# Mutating a minibinder against the molybdopterin synthase catalytic subunit

The target is the catalytic subunit of molybdopterin synthase, an enzyme of molybdenum cofactor biosynthesis. The site combines strands and loops bearing aromatic and proline side chains with helices rich in charged residues.

Target sequence: MEFVSLDTPLSARDEVALIPPVSGGNVNSNELGLFKITDTTITVQDVTKPIRGNDAGAVVTFLGTVRDNTMGRATAYLEYEAYAPMAEKKMAEIANEARDKWGIKRMAMIHRVGRLEIGQVSVAVGVASPHRKDGFEACQYAMDRLKQIVPIWKREVWCDGEEEWVKPDPVYFQNSPNR

The starting binder, 73 residues long: DLDKQQRDLAFQTAEYLDQLKEKGVKGIVTIPLTLEFDGKKGEKELKISPNDPATWEKVQEAVYDVYQKVKNQ

Backbone model:
């Protein structure tokens, strides 16, 4: 009946005794670009440099920044956590999906973890494509899919001192207002 | 602590679903989710296909629901 349940704290293993398979050209760096979880500042160059190429007629970038409020409630700061190996794998899968759908040339996705202050960049996406429409659509798709399948969790810390882990917002995944 | 348990349960559940997807499991699976803290217990069953287009979002929602059940006792 049950597959996953963690009722009791388990002792953390200090080192991994089983080494996962390692393949060259891993999910962090491949033909499509760069897919990374970082605890350091993101710059736009971090996503434009890995996607450069003369076979692209458009480069589209997106920067997600920390707003000073959520639905009118004042935000003090955000905190992000990620399961980094799976997150980077899933980012690469999204890039493959976007290539299949729009024929883009390269994509980079970087998400920051840790404490982020108002105005700091939490996520950056870069898309290199032959034409601008495919670039815009693929970039939007990447962000929507990131929220759907990439194991990154946001915690909101409010100015009044309350903290909460943010529930997914379904509106990010559809254009329809009839939810 | 309860926040850590919530996070660990969510990440482990997401990884488990990804492993099932890689093995070719296509049907709906039922995953029992349980959190217990300070003598308080929350439970929920997550019914989901490993091929669901929004597995992480749905795992987060389900684990958050269990967390709220514990916190609101």

Binder helix 1 runs across the target's E81, Y83, M86 and K90, while helix 2 meets the stretch from Q148 to W153. All structures and outcomes here are computed predictions, not laboratory measurements. Each variant is compared with the parent sequence, the best design up to that point.

## T30D and P32K

Problem: What happens when T30D and P32K put two charges on binder strand 1?

Solution: Predicted affinity is about the same, so neither is kept. Position 30 gains a glancing contact with target L6, and position 32 loses one with target F3. Both appear peripheral to the interface.

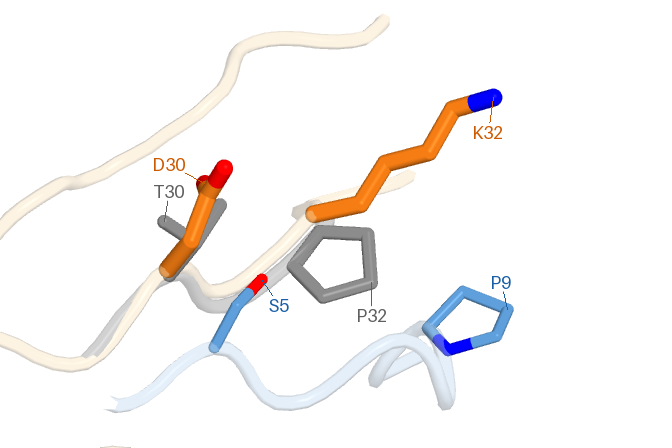
T30D and P32K near target S5 and P9, with the old binder overlaid on the new pose, old side chains gray, new ones orange and target residues blue. These views use one predicted model apiece and draw its polar contacts as dashes; the text goes by what most predictions agree on, which may be fewer bonds.

## W56N

Problem: How does W56N, a small amide replacing a tryptophan in helix 2, affect the binder?

Solution: Predicted affinity is far lower, and W56 stays. The tryptophan lies against target residues I149 through W153 and hydrogen bonds to the backbone of V150 and I152. Asparagine keeps the V150 bond but reaches neither I152 nor W153. The binder shifts and helix 1 gains contacts, apparently too little to replace the large ring.

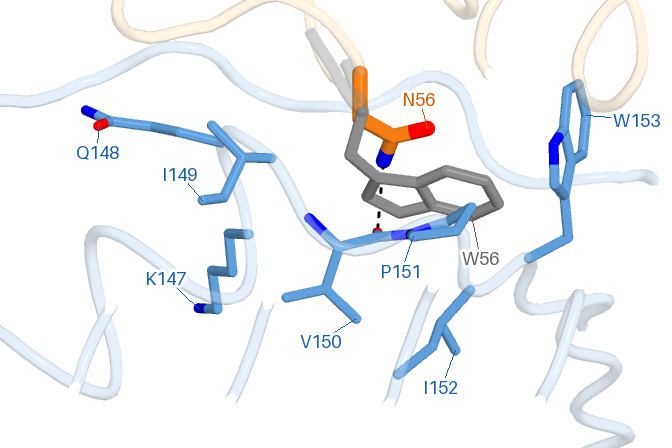
W56N beside target residues K147 through W153.

## E36Q

Problem: What does E36Q, which removes a charge from binder strand 1, do?

Solution: It leaves predicted affinity essentially unchanged and is not carried forward. Neither side chain touches the target consistently. Binder T13 meets target L10 in the shifted pose, with no evident benefit.

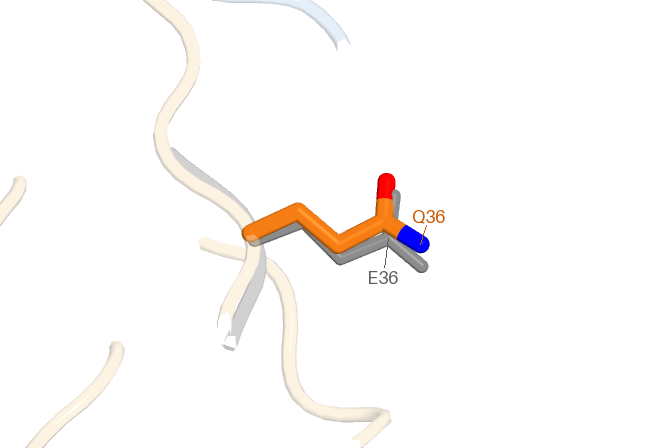
E36Q, with the old binder overlaid on the new pose and no target residue near enough to draw.

## F11I and Y16A

Problem: How does helix 1 fare when F11I and Y16A remove two aromatic rings?

Solution: The pair is predicted to impair binding and is dropped. Binder F11 rests against target E81, A82, Y83 and P151, whereas isoleucine touches only Y83 and W153. Position 16 has no stable contact either way. Losing the broad phenyl ring is the likely cause, though this variant cannot separate the mutations.

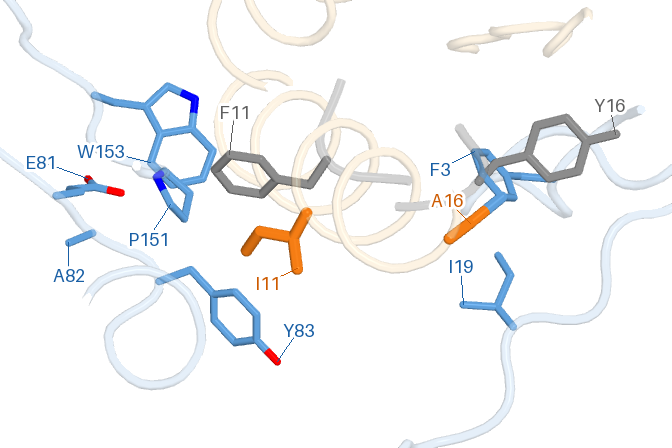
F11I and Y16A, with target residues including E81, A82, Y83, P151 and W153.

## Y16D

Problem: What if Y16D alone puts an acid on helix 1?

Solution: Predicted affinity holds about level, and the parent sequence stands. Aspartate, like tyrosine, finds no lasting partner on the target. This tolerance supports the inference that F11I caused the previous loss.

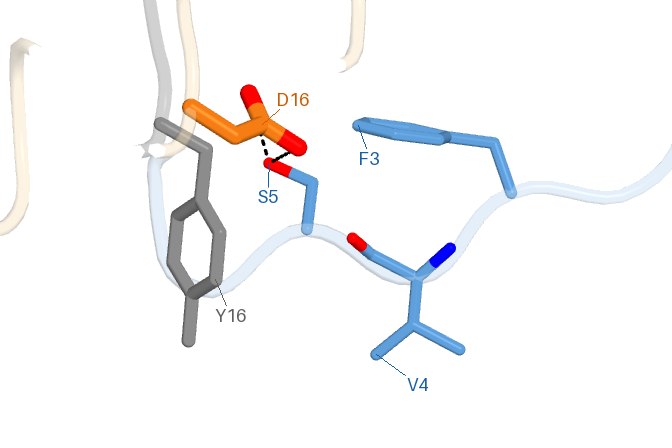
Y16D near target F3, V4 and S5.

## T55P

Problem: What does a proline at the start of helix 2, T55P, change?

Solution: Predicted affinity is higher, and T55P joins the parent sequence. Threonine only grazes target Q148 and I149, while proline settles against I149, and binder E57 gains packing against Q148. Proline is often comfortable in a helix's first turn, so it may steady the backbone beside binder W56 while adding nonpolar contact.

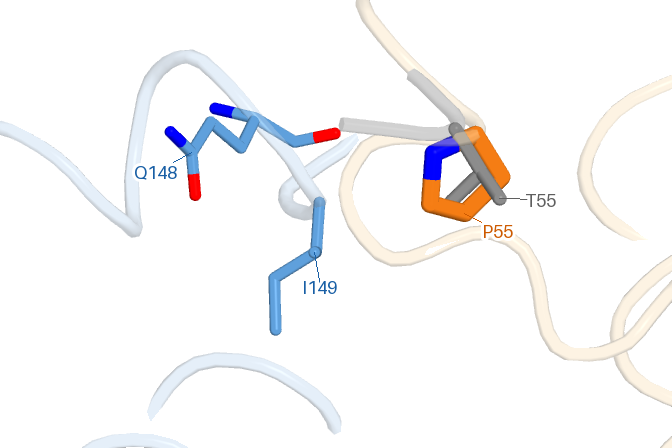
T55P beside target Q148 and I149.

## E57Q and K71F

Problem: How do E57Q and K71F, each removing a charge from helix 2, perform together?

Solution: They are predicted to improve binding, and both are carried forward. Binder position 57 keeps its backbone hydrogen bond to target Q148 but trades packing against K147 and Q148 for P168 and F173. Binder D3 also comes to rest on target R155. Position 71 has no consistent contact before or after, making E57Q the more plausible contributor, although neither is tested alone.

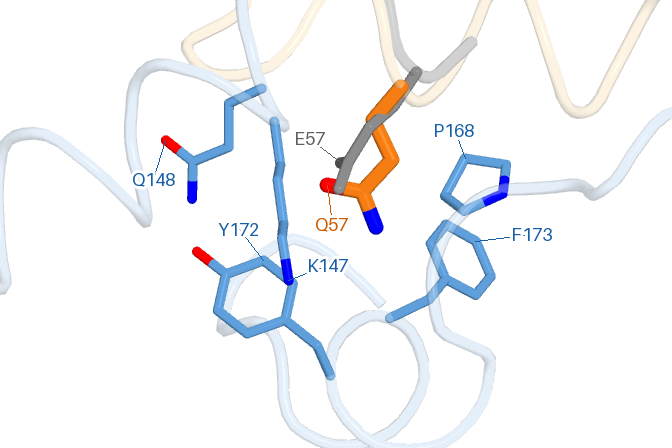
E57Q among target K147, Q148, P168, Y172 and F173.

## D3M

Problem: What comes of D3M, a nonpolar replacement for an acid early in helix 1?

Solution: Predicted affinity is lower, so the variant is set aside. Binder D3 forms a salt bridge with target R155. Methionine still touches R155 and reaches E163 and E164, while binder Q6 meets target W165. In this setting, the added packing does not seem to repay the lost charge pair.

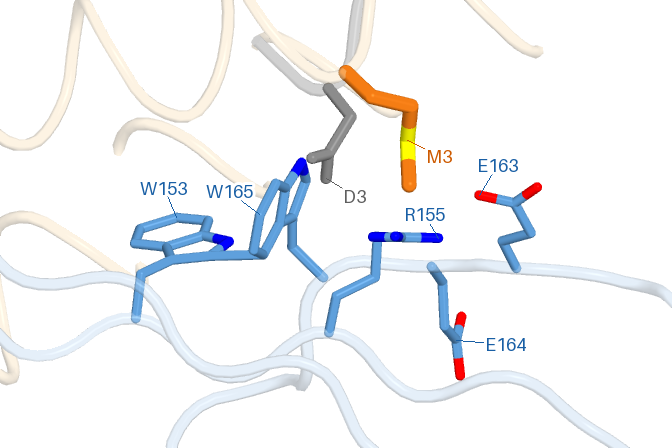
D3M near target W153, R155, E163, E164 and W165.

## D3M and D18E

Problem: What if D3M comes with D18E, which lengthens an acid farther along helix 1?

Solution: This combination is predicted to impair binding and is not kept. M3 again gives up the salt bridge to target R155. Binder D18 pairs with both K89 and K90 of the target, but E18 pairs only with K90. Either loss could contribute.

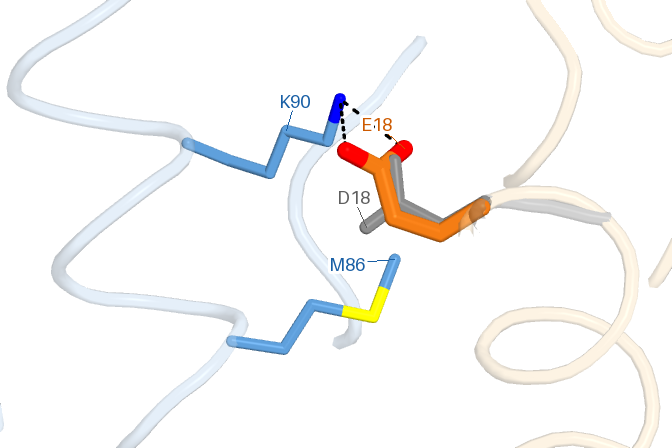
D18E near target M86 and K90, with the old binder overlaid on the new pose.

## K21R and W56F

Problem: How does the binder respond to two conservative swaps, K21R in helix 1 and W56F in helix 2?

Solution: Predicted affinity is far lower, and both are discarded. R21 gains a salt bridge with target E93 but sits near the positive K89 and K90. F56 loses contact with target W153 and, lacking tryptophan's ring NH, makes no hydrogen bonds to V150 or I152. Given the W56N result, position 56 is the likelier source of the loss.

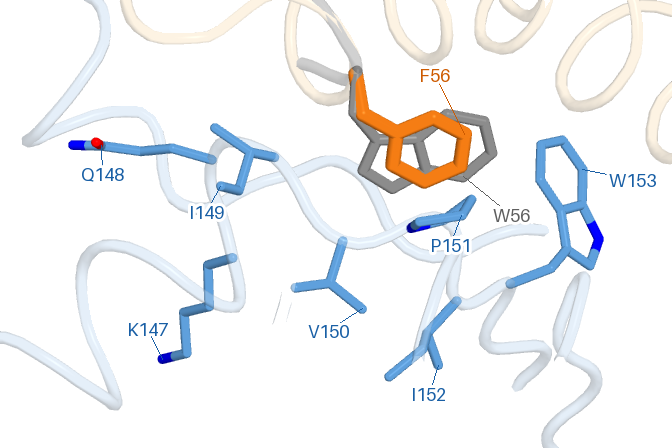
W56F beside target residues K147 through W153.

## D3Q and Q6F

Problem: What do D3Q and Q6F, on neighboring turns of helix 1, do together?

Solution: They are predicted to impair binding, leaving the parent sequence in place. Both new side chains touch target W165, and F6 retains the contact Q6 has with W153. However, the salt bridge to target R155 disappears, and binder R7 and F11 lose W153. The bulky phenylalanine may be crowding its neighbors away.

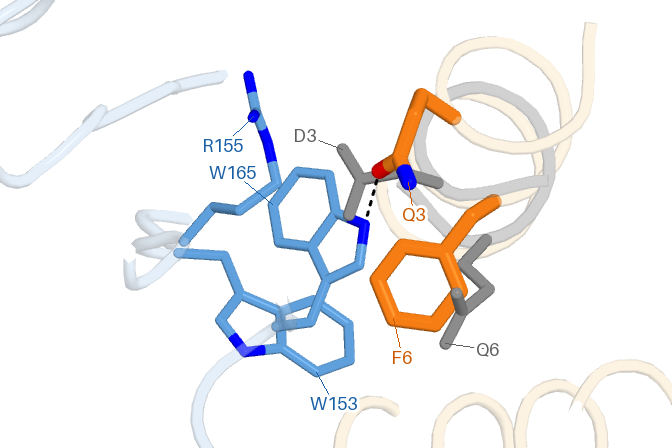
D3Q and Q6F near target W153, R155 and W165.

## D18E and K21R

Problem: What happens when D18E and K21R lengthen two helix 1 side chains without changing their charges?

Solution: Predicted affinity is lower, and neither is adopted. The local contacts do not explain this well: E18 keeps the salt bridges to target K89 and K90, and R21 adds one to E93. Possible costs are E18's closeness to the negative E93 and binder D3's lost packing against target R155.

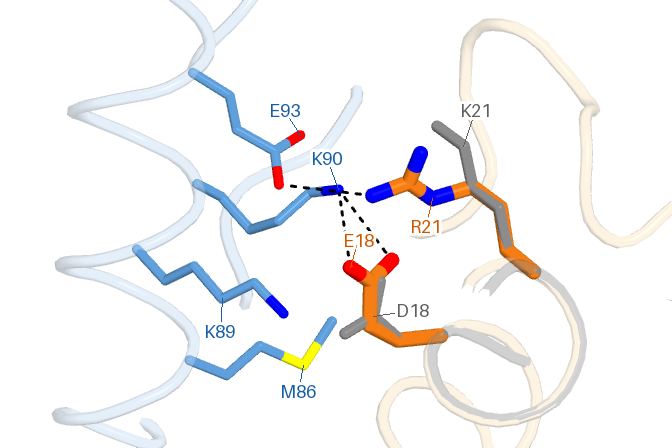
D18E and K21R near target M86, K89, K90 and E93, with the old binder overlaid on the new pose.

## R7Y

Problem: How does R7Y, exchanging a positive charge for a ring in helix 1, fare?

Solution: The mutation is predicted to impair binding, so R7 stays. Both side chains lie against target E81 and W153. Tyrosine adds a hydrogen bond to R155 but forfeits the E81 salt bridge, and binder F11 slips off W153. The charge pair appears to be worth more than its replacement.

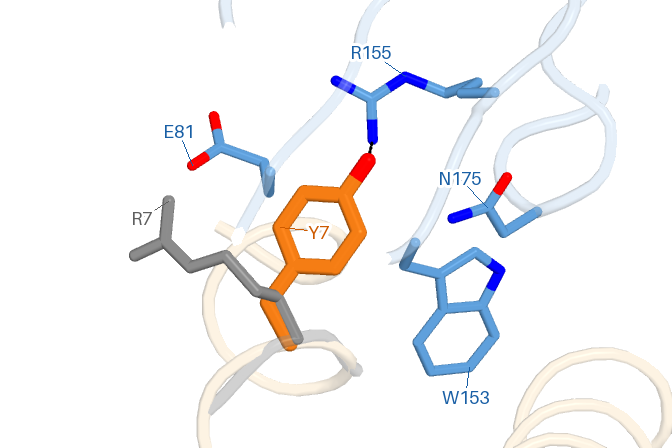
R7Y near target E81, W153, R155 and N175, with the old binder overlaid on the new pose.

## Q12K and D18E

Problem: What results from combining Q12K with D18E in helix 1?

Solution: Predicted affinity is lower, and the pair is dropped. Unlike Q12, K12 engages the target, touching L10 and L18 and pairing with D14. Meanwhile, binder E18 lacks the salt bridge to target K89, and binder D3 and R7 lose their packing against R155 and W153, respectively. These losses may outweigh the new contacts.

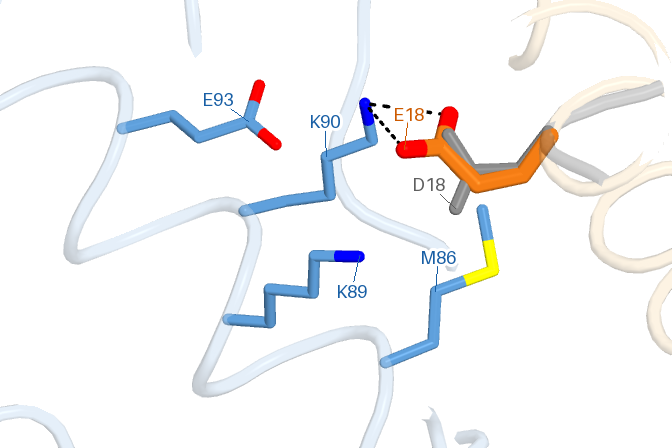
D18E near target M86, K89, K90 and E93.

## D3M and Q6A

Problem: What if D3M is paired with Q6A, which shortens the side chain one turn along helix 1?

Solution: The pair is predicted to improve binding, and both are kept. In place of aspartate's salt bridge, M3 spreads across target W153, R155, E163, E164 and W165. Binder position 6 moves from W153 to W165, where binder V63 and Y67 join it, although binder A10 loses W153.

Since D3M alone gives lower predicted affinity, Q6A makes the difference when methionine is present. The small alanine probably leaves room for both helices to close around target W165. Its effect without D3M is untested.

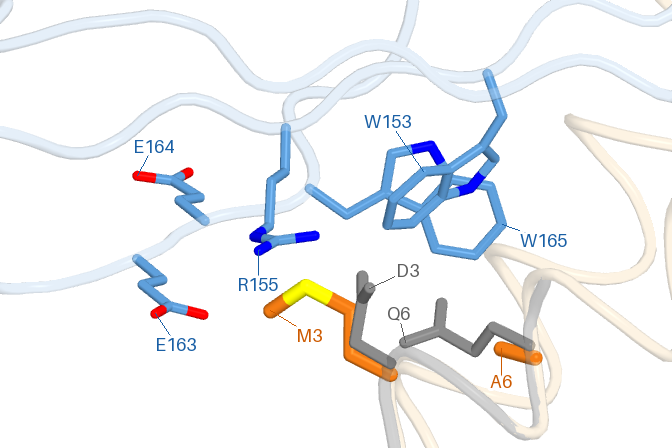
D3M and Q6A near target W153, R155, E163, E164 and W165, with the old binder overlaid on the new pose.

## D3M, Q6A, T55P, E57Q and K71F together

The best design overall carries these five mutations. Its predicted affinity is far higher than the starting binder's, and its interface is modelled with confidence.

Final sequence: DLMKQARDLAFQTAEYLDQLKEKGVKGIVTIPLTLEFDGKKGEKELKISPNDPAPWQKVQEAVYDVYQKVFNQ

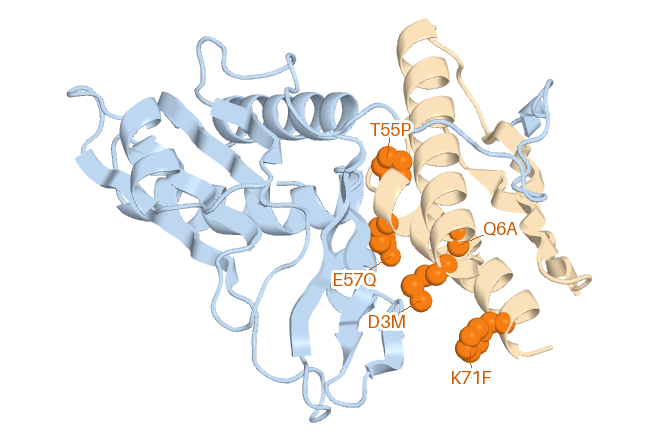
The whole final complex, with the target pale blue, the binder pale orange and side chains that differ from the start as orange spheres.

## What this target wants from a binder

The predictions most strongly favor tryptophan at binder position 56, covering target I149 through W153 while hydrogen bonding to the backbone. Beside it, they favor proline at 55, against target I149. Glutamine at 57 and phenylalanine at 71 are supported only as a pair.

Along helix 1, the favored pattern is arginine at 7 for target E81, a broad ring at 11 for Y83 and P151, and a short acid at 18 for K89 and K90. Methionine at 3 is favored when accompanied by alanine at 6, an arrangement that also brings binder V63 and Y67 onto target W165.

The predictions argue against shrinking binder W56, trading away the charge of R7, or replacing D3 while position 6 remains large. F11I and D18E also look best avoided, though neither is tested alone. The changes tried at binder positions 16, 30, 32 and 36, outside the main interface, offer no predicted gain.